Interviewer: The target is the phenylalanyl-tRNA synthetase alpha subunit from Flavobacteriaceae, possibly just one domain of it.

Target sequence: MKEDIKIPVVEGVYLAAVNAYNEDYRVYDWYAYLINENNYPLETVLVVSKGYDKKDKTSVMRHSLKVLAAKSFAKVELLQPDLLKLNNEFSVSFFAEGKMLHKNFIFKKNTVSNSTAKELPLMQEKGILAD

Starting minibinder: DEEKKKEFKKMLELMKDMAEDYLELLAEEYDEFADYLEKIADLFDDFIDNGASEENADSFIDKIAKILEELDDEVKEDVAILFKNILEVLKSFQ

The predicted pose of the binder on its target:
């Protein structure tokens, strides 16, 4: 749509699935992390996610951050095993540099695993970048 | 021109949708704030429906500022940051 192309392109912002130790249950769990590789902060960050396939949908999950600092990252959501069997779409909105910015990310179903994990921007952990 | 007006209105609708989702999360955390959600949504609707002129933008921001004065400090900062950013975006279209 012509009107949709007026939204600025988001650069330097990534969403990653990271397998990290859950101290409470003493197991490794998958978490979604939002990564800001820019030299400016993201403000009023809203993350909205849903899982789906042809016949199933999850409820919508929401998470907010007042600020995600320049050159930083933050955990935004637990990715439970049942969710990883579905497509997981994340809608990320924020303000930066006097603009409102928005980017959709997707973890395609059955693609989040340790065997496909790669180097991530800014983080020492390996993980899977969302599309 | 007409294309710029369409682009501006679409940006306003996207900003309203994002703002409402963000404020709903604040209302889950701060019970007393939930009473202001409808007021803020109505102010957004009025601003968009009335043509989103500079004069209407000033009125919109003034009404938001009065709501901020009624809020507890904890939630006031979050709402102020949101609307500071909205104002910055609106100014970029002038």
């Amino acid at each position: 749509m012509k009107e949709d192309i007026k939204i600025p392109v988001v650069e330097g912002v990534y969403l990653a699935a990271v397998n990290a130790y859950n101290e409470d249950y003493r197991v490794y769990d998958w978490y979604a992390y939002l990564i800001n590789e820019n030299n400016y902060p993201l403000e009023t960050v809203l993350v909205v996610s849903k899982g789906y396939d042809k016949k199933d949908k999850t409820s919508v999950m929401r998470h907010s951050l007042k600020v995600l600092a320049a050159k930083s990252f933050a955990k935004v959501e637990l990715l439970q095993p049942d969710l990883l069997k579905l497509n997981n779409e994340f809608s990320v909105s924020f303000f930066a540099e006097g603009k409102m910015l928005h980017k959709n990310f997707i973890f395609k179903k059955n693609t989040v695993s340790n065997s496909t994990a790669k180097e991530l921007p800014l983080m020492q952990e390996k993980g899977i970048l969302a599309d | 021109d007409e294309e710029k007006k369409k682009e501006f209105k679409k940006m306003l609708e996207l900003m309203k949708d994002m703002a409402e989702d963000y404020l709903e999360l604040l209302a889950e955390e701060y019970d007393e704030f939930a009473d202001y959600l409808e007021k803020i949504a109505d102010l957004f609707d009025d601003f968009i429906d009335n043509g989103a002129s500079e004069e209407n933008a000033d009125s919109f921001i003034d009404k938001i500022a009065k709501i901020l004065e009624e809020l507890d400090d904890e939630v006031k900062e979050d709402v102020a940051i949101l609307f500071k950013n909205i104002l910055e975006v609106l100014k970029s279209f002038q």

How does this design sit?

Designer: Helices 1 and 4 lie against the target's strands and neighboring loops. On helix 1, Met18 rests on target Thr44, Leu46, Ser93 and Phe95, while Asp21 and Glu24 form salt bridges with target Arg62. On helix 4, Leu82, Asn85, Ile86 and Val89 gather around target Phe95, and Glu77 and Asp78 pair with target Lys66. Every structure and outcome here is computed, and none comes from an assay.

Interviewer: What comes of Asp21Glu/Leu25Phe/Val89Phe?

Designer: It is predicted to bind far worse than the start. On helix 1, Glu21 and Phe25 keep their predecessors' partners. On helix 4, Phe89 trades target Phe95 and Lys99 for Met100. The ring may fit poorly where valine sat, but this step cannot separate the changes.

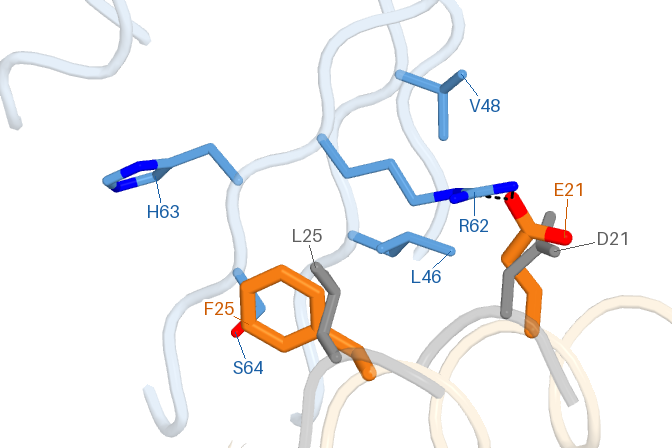
Leu25Phe and Asp21Glu near target Leu46, Arg62 and His63, with old side chains gray, new ones orange and target residues blue. Dashes in these pictures mark polar contacts in a single prediction; a bond that most other predictions lack is treated as absent in the text.

Interviewer: And Asp78Glu/Leu82Tyr/Glu88Gln, all on helix 4?

Designer: That is a poorer predicted binder. Glu78 still pairs with target Lys66, Tyr82 still meets target Thr44 and Phe95, and Gln88 gives up a faint contact with target Gly98. Binder Met18, however, loses Thr44 and Phe95, so the bulkier tyrosine may be crowding it out.

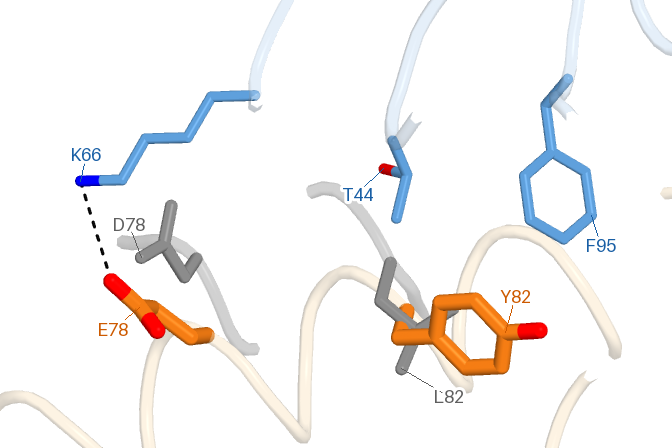
Leu82Tyr and Asp78Glu with target Thr44, Lys66 and Phe95.

Interviewer: What about Ile61Glu, on helix 3?

Designer: It is predicted to be advantageous and becomes the running best. Neither side chain makes steady contact with the target, and binder Asp78 loses its salt bridge to target Lys66. The contacts don't explain the gain.

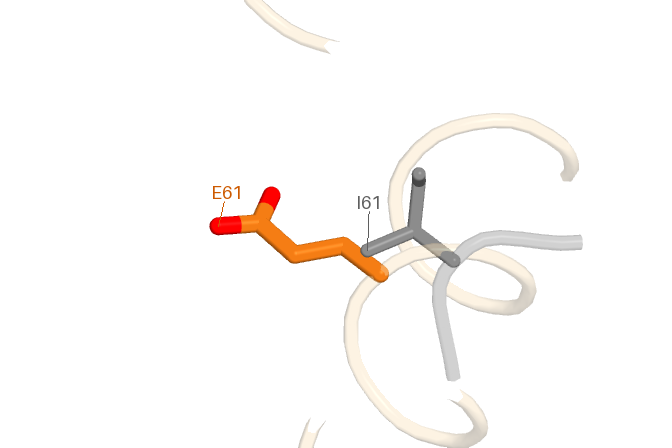
Ile61Glu, with no target residue close enough to draw.

Interviewer: How does Asp21Glu fare as a single change?

Designer: It is predicted to bind better, so it joins Glu61 in the running best. Glu21 keeps the contact with target Leu46 and the salt bridge to target Arg62, and now also lies against that arginine. Binder Met15 gains a contact with target Phe95. The extra methylene plausibly lets the acid reach its partner more comfortably.

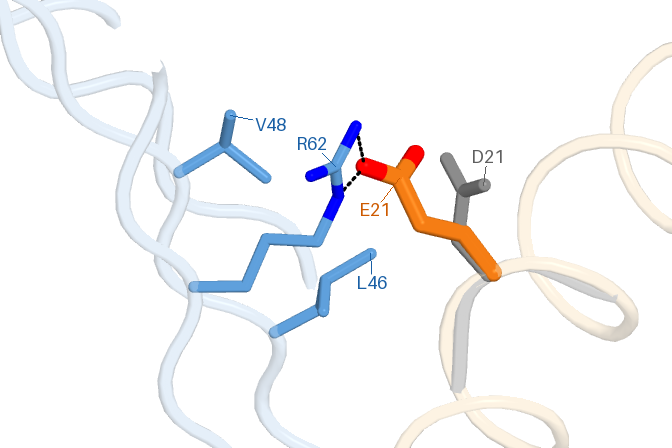
Asp21Glu beside target Leu46, Val48 and Arg62.

Interviewer: What happens with Tyr22Thr/Glu77Tyr/Ile81Tyr?

Designer: The combination is predicted to be very damaging. Tyr22 on helix 1 covers target Thr44, Val45 and Ser64, whereas the small threonine only grazes target Leu46. On helix 4, both new tyrosines let go of target Lys66, though Tyr81 hydrogen-bonds to target Glu43. The binder shifts position, perhaps because it loses both a broad ring and a charge pair.

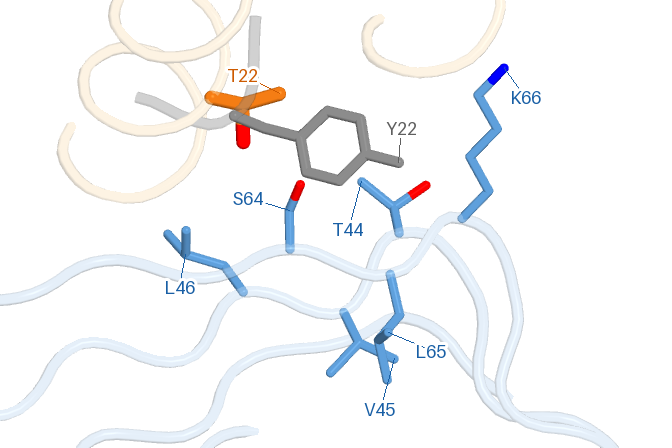
Tyr22Thr near target Thr44, Val45, Leu46 and Ser64.

Interviewer: And Leu25Tyr, on helix 1?

Designer: It is predicted to bind worse than the running best. Leucine touches target Arg62 and His63, and tyrosine adds Leu46 and Ser64. Meanwhile binder Met18 loses target Thr44 and Leu46, and binder Met15 loses target Phe95. The ring seems to gain its ground at the expense of those methionines.

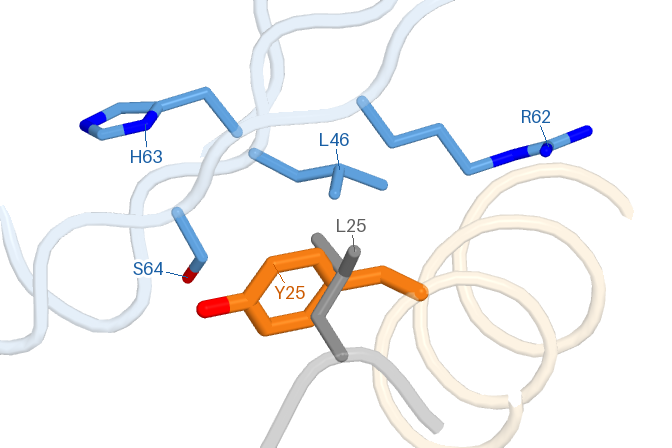
Leu25Tyr against target Leu46, Arg62, His63 and Ser64.

Interviewer: Where does Leu14Arg/Asp78Gly/Asn85Gln lead?

Designer: To a much poorer predicted binder. Arg14 on helix 1 reaches target Met100 and His102, where leucine only brushes Met100. On helix 4, Gly78 loses target Lys66, and Gln85 hydrogen-bonds to target Thr44 in place of Glu43. The binder sits differently, and its Glu21 no longer rests on target Leu46 or Arg62. Glycine also tends to loosen helices, though no single change can be blamed.

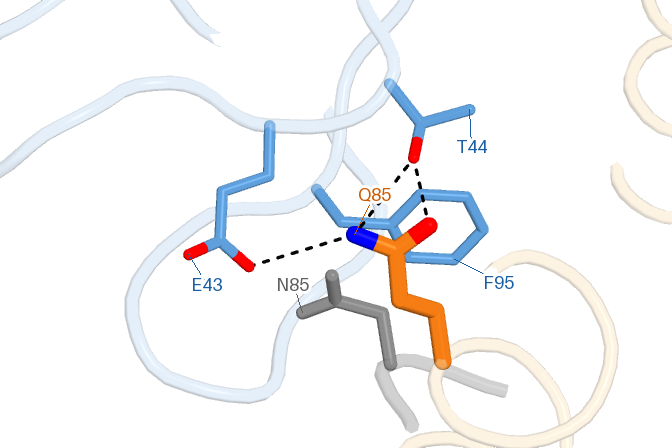
Asn85Gln with target Glu43, Thr44 and Phe95.

Interviewer: What does Met11Ile do?

Designer: It is predicted to be damaging. This helix 1 position has no steady target contact before or after, so the interface offers no explanation. Isoleucine branches close to the backbone and may suit the helix less well than methionine.

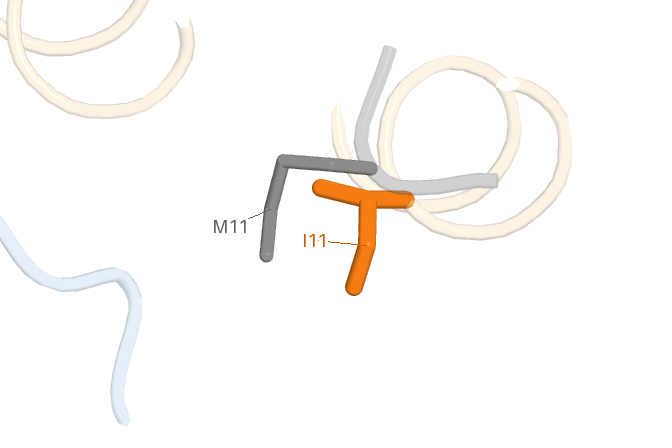
Met11Ile, with no target residue near enough to show.

Interviewer: And the charge reversal Glu77Lys?

Designer: That is predicted to bind worse. Glu77 on helix 4 forms a salt bridge with target Lys66, while lysine makes no steady contact, and binder Ile81 loses Lys66 too. Binder Asp78 takes up the bridge, evidently without making good the loss. Repulsion between the lysines is a likely reason.

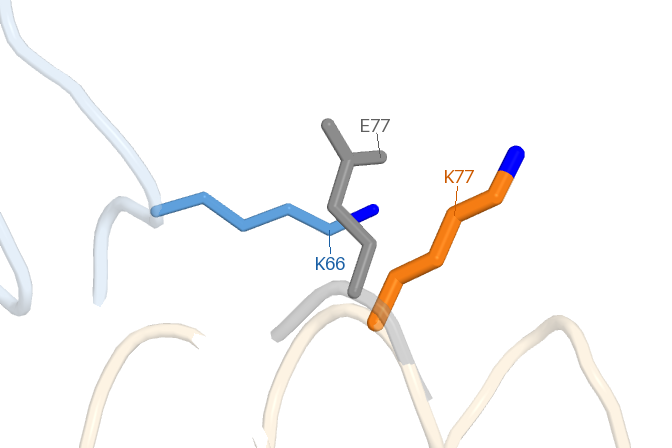
Glu77Lys beside target Lys66.

Interviewer: How about Ile81Thr/Leu82Phe/Asn85His, along helix 4?

Designer: Together they are predicted to bind far worse. Thr81 gives up isoleucine's contacts with target Glu43 and Lys66, Phe82 meets target Phe95 instead of Thr44, and His85 keeps the hydrogen bond to Glu43. Binder Met15, Met18 and Glu21 each lose a contact, suggesting that reshaping this face also unsettles helix 1.

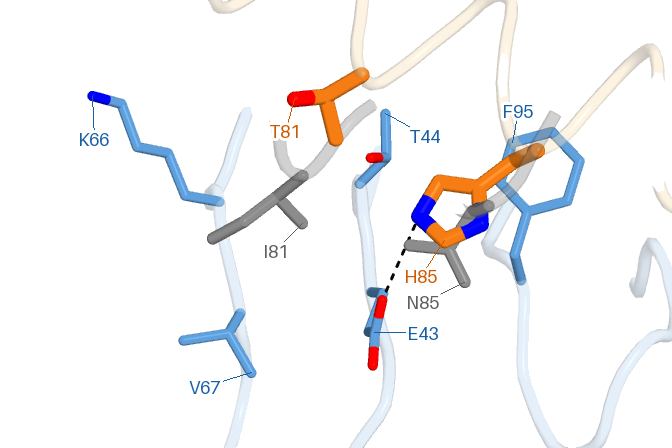
Asn85His and Ile81Thr near target Glu43, Thr44, Lys66 and Phe95.

Interviewer: What about Asp78Gln?

Designer: It is predicted to be tolerated, with no real gain, so aspartate stays. Both side chains rest against target Lys66 from helix 4. The charge here seems dispensable, perhaps because binder Glu77 already pairs with that lysine.

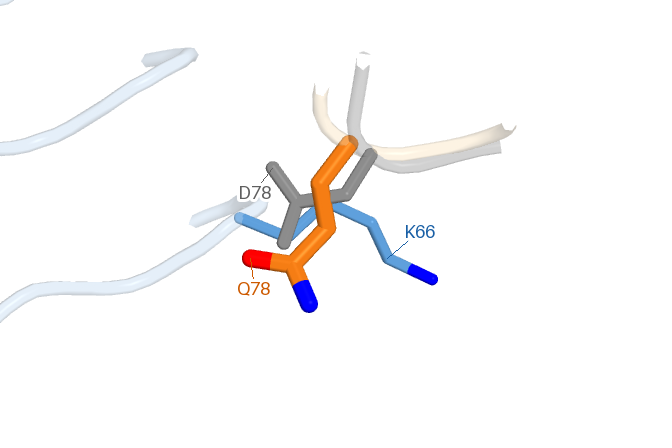
Asp78Gln next to target Lys66.

Interviewer: And Tyr22His/Ile81Arg/Asn85Trp?

Designer: That step is predicted to be severely damaging. The original residues touch target Glu43, Thr44, Val45, Ser64, Lys66 and Phe95 between them, but the variant has no reliable placement, so its contacts can't be read. An arginine near Lys66 and a bulky tryptophan near Phe95 are possible causes.

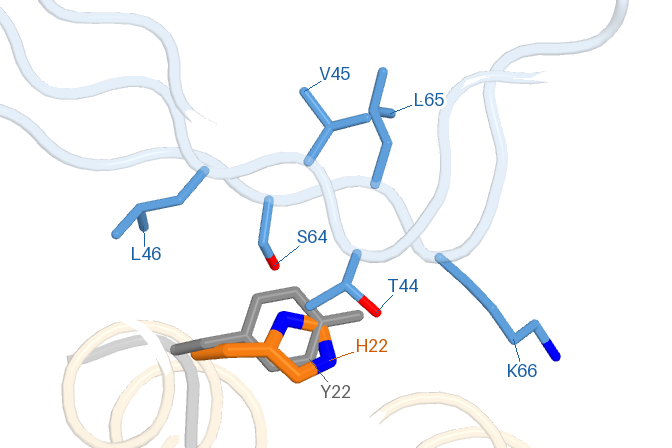
Tyr22His, laid onto the earlier design's pose, near target Thr44, Val45 and Ser64.

Interviewer: What does Leu25Trp give?

Designer: A poorer predicted binder. Like tyrosine, tryptophan adds target Leu46 and Ser64 to leucine's contacts, and again binder Met18 loses target Thr44 and Leu46 while Met15 loses Phe95. Binder Phe8 and Met11 pick up the target's N-terminal loop, apparently too little to compensate. A large ring here seems to sit badly with Met18.

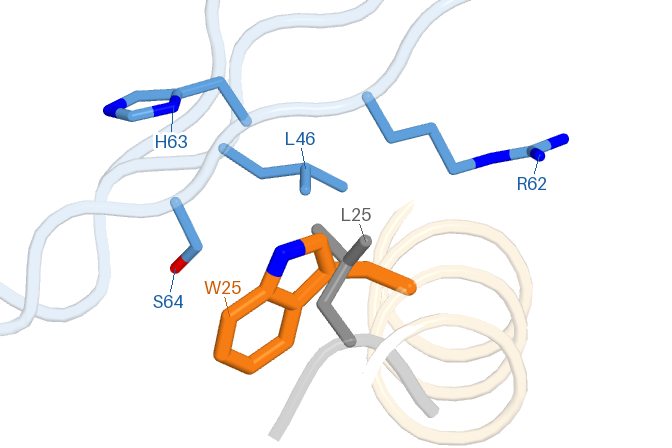
Leu25Trp against target Leu46, Arg62, His63 and Ser64.

Interviewer: How does Met18Phe/Leu25Tyr/Phe93Ile fare?

Designer: It is a better predicted binder, and all three changes enter the running best. Phe18 on helix 1 drops target Thr44, keeps Leu46, Ser93 and Phe95, and adds Phe94 and Met100. Tyr25 again spans target Leu46, Arg62, His63 and Ser64. On helix 4, where Phe93 has no steady contact, Ile93 makes a backbone-to-backbone hydrogen bond with target Lys2. Binder Phe8, Met11 and Leu14 also engage the target's N-terminal loop.

Since Leu25Tyr alone is unfavorable, its company matters. Phe18 may hold the hydrophobic patch where methionine slips, but its share can't be separated from that of Ile93.

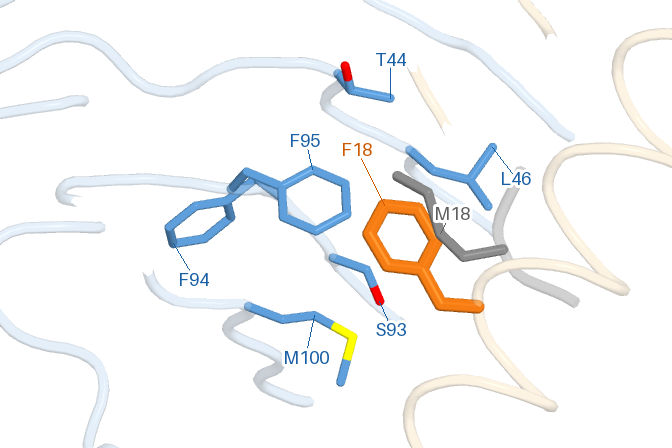
Met18Phe among target Leu46, Ser93, Phe94, Phe95 and Met100.

Interviewer: And Tyr25Phe?

Designer: It is predicted to bind far worse. The ring touches the same target residues, but binder Val89 loses target Met100 and Ile93 loses its bond to target Lys2. Only a hydroxyl is removed, and it may suit the polar surroundings of target Arg62, His63 and Ser64. No specific hydrogen bond shows this, so the size of the loss is largely unexplained.

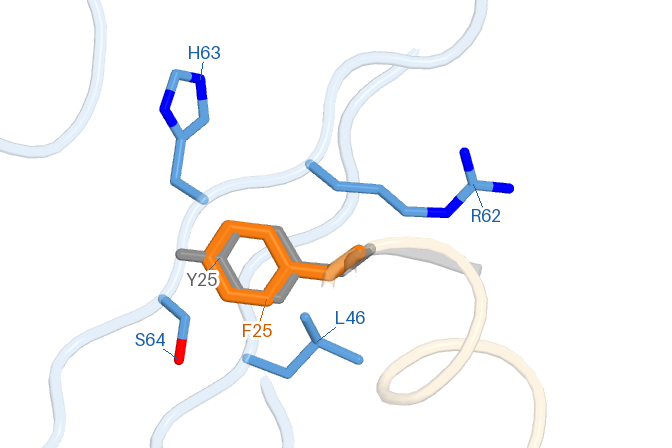
Tyr25Phe with target Leu46, Arg62, His63 and Ser64.

Interviewer: What about Lys4Asn, early in helix 1?

Designer: It is predicted to be tolerated, and the running best stands. Lysine skims target Met1 and Glu3, whereas asparagine hydrogen-bonds to the backbone of target Ile5. Binder Ile93 loses its bond to target Lys2, so either the bonds offset each other or neither matters much.

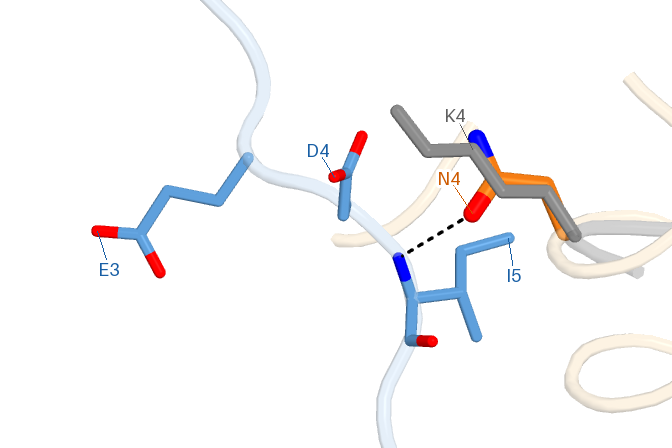
Lys4Asn near target Glu3, Asp4 and Ile5.

Interviewer: And its neighbor, Lys5Leu?

Designer: That is predicted to bind about equally well, so lysine stays. It only brushes target Met1, and leucine has no steady contact, which suggests the position contributes little.

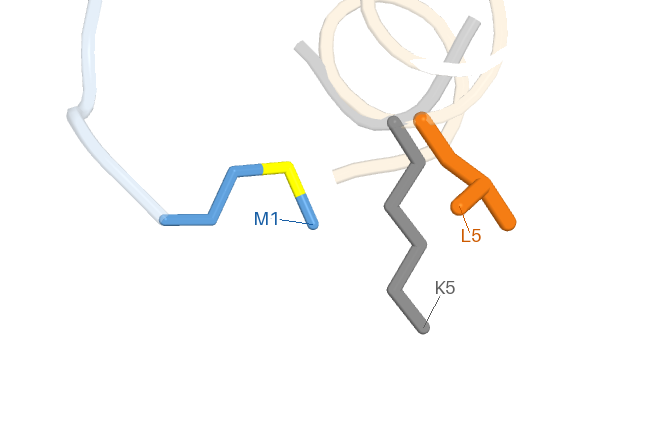
Lys5Leu near target Met1.

Interviewer: Which design comes out best overall?

Designer: The one carrying Met18Phe/Asp21Glu/Leu25Tyr/Ile61Glu/Phe93Ile. It is predicted to bind far better than the start, with a confidently modelled interface.

Final sequence: DEEKKKEFKKMLELMKDFAEEYLEYLAEEYDEFADYLEKIADLFDDFIDNGASEENADSFEDKIAKILEELDDEVKEDVAILFKNILEVLKSIQ

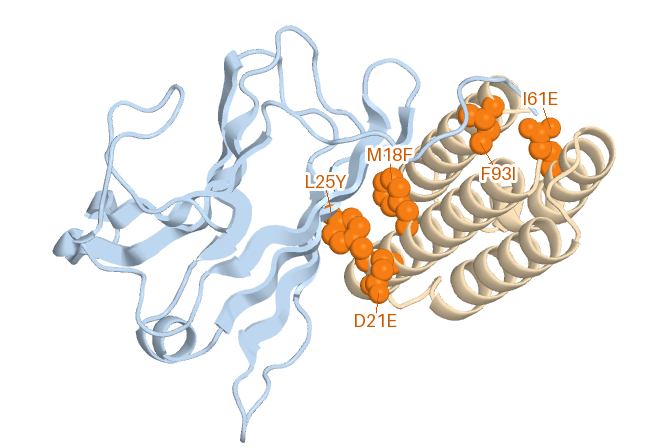
The whole final complex, with the target pale blue, the binder pale orange and side chains that differ from the start as orange spheres.

Interviewer: So what does this target want from a binder?

Designer: The predictions favor a hydrophobic center on the target's strands. Binder Phe18 covers target Leu46, Phe95 and Met100, while Leu82, Asn85, Ile86 and Val89 surround Phe95. Binder Tyr22 lies on target Thr44 and Leu46, and Phe8, Met11 and Leu14 meet the target's N-terminal loop. At binder position 25 they favor tyrosine over phenylalanine, and over leucine only in the company of Phe18 and Ile93.

They also favor acids facing the target's basic residues. Glutamate does better than aspartate at binder position 21, pairing with target Arg62 alongside Glu28. Binder Asp78 pairs with target Lys66 in the final design, though glutamine is tolerated there at an earlier step. Away from the interface, Glu61 is favored for reasons the contacts don't reveal.

They disfavor lysine at binder position 77, isoleucine at 11, and a large ring added alone at 25. Replacing Tyr22, Ile81 or Asn85, or putting rings at 82 or 89, also fares badly, but always within combinations, so those warnings are less certain.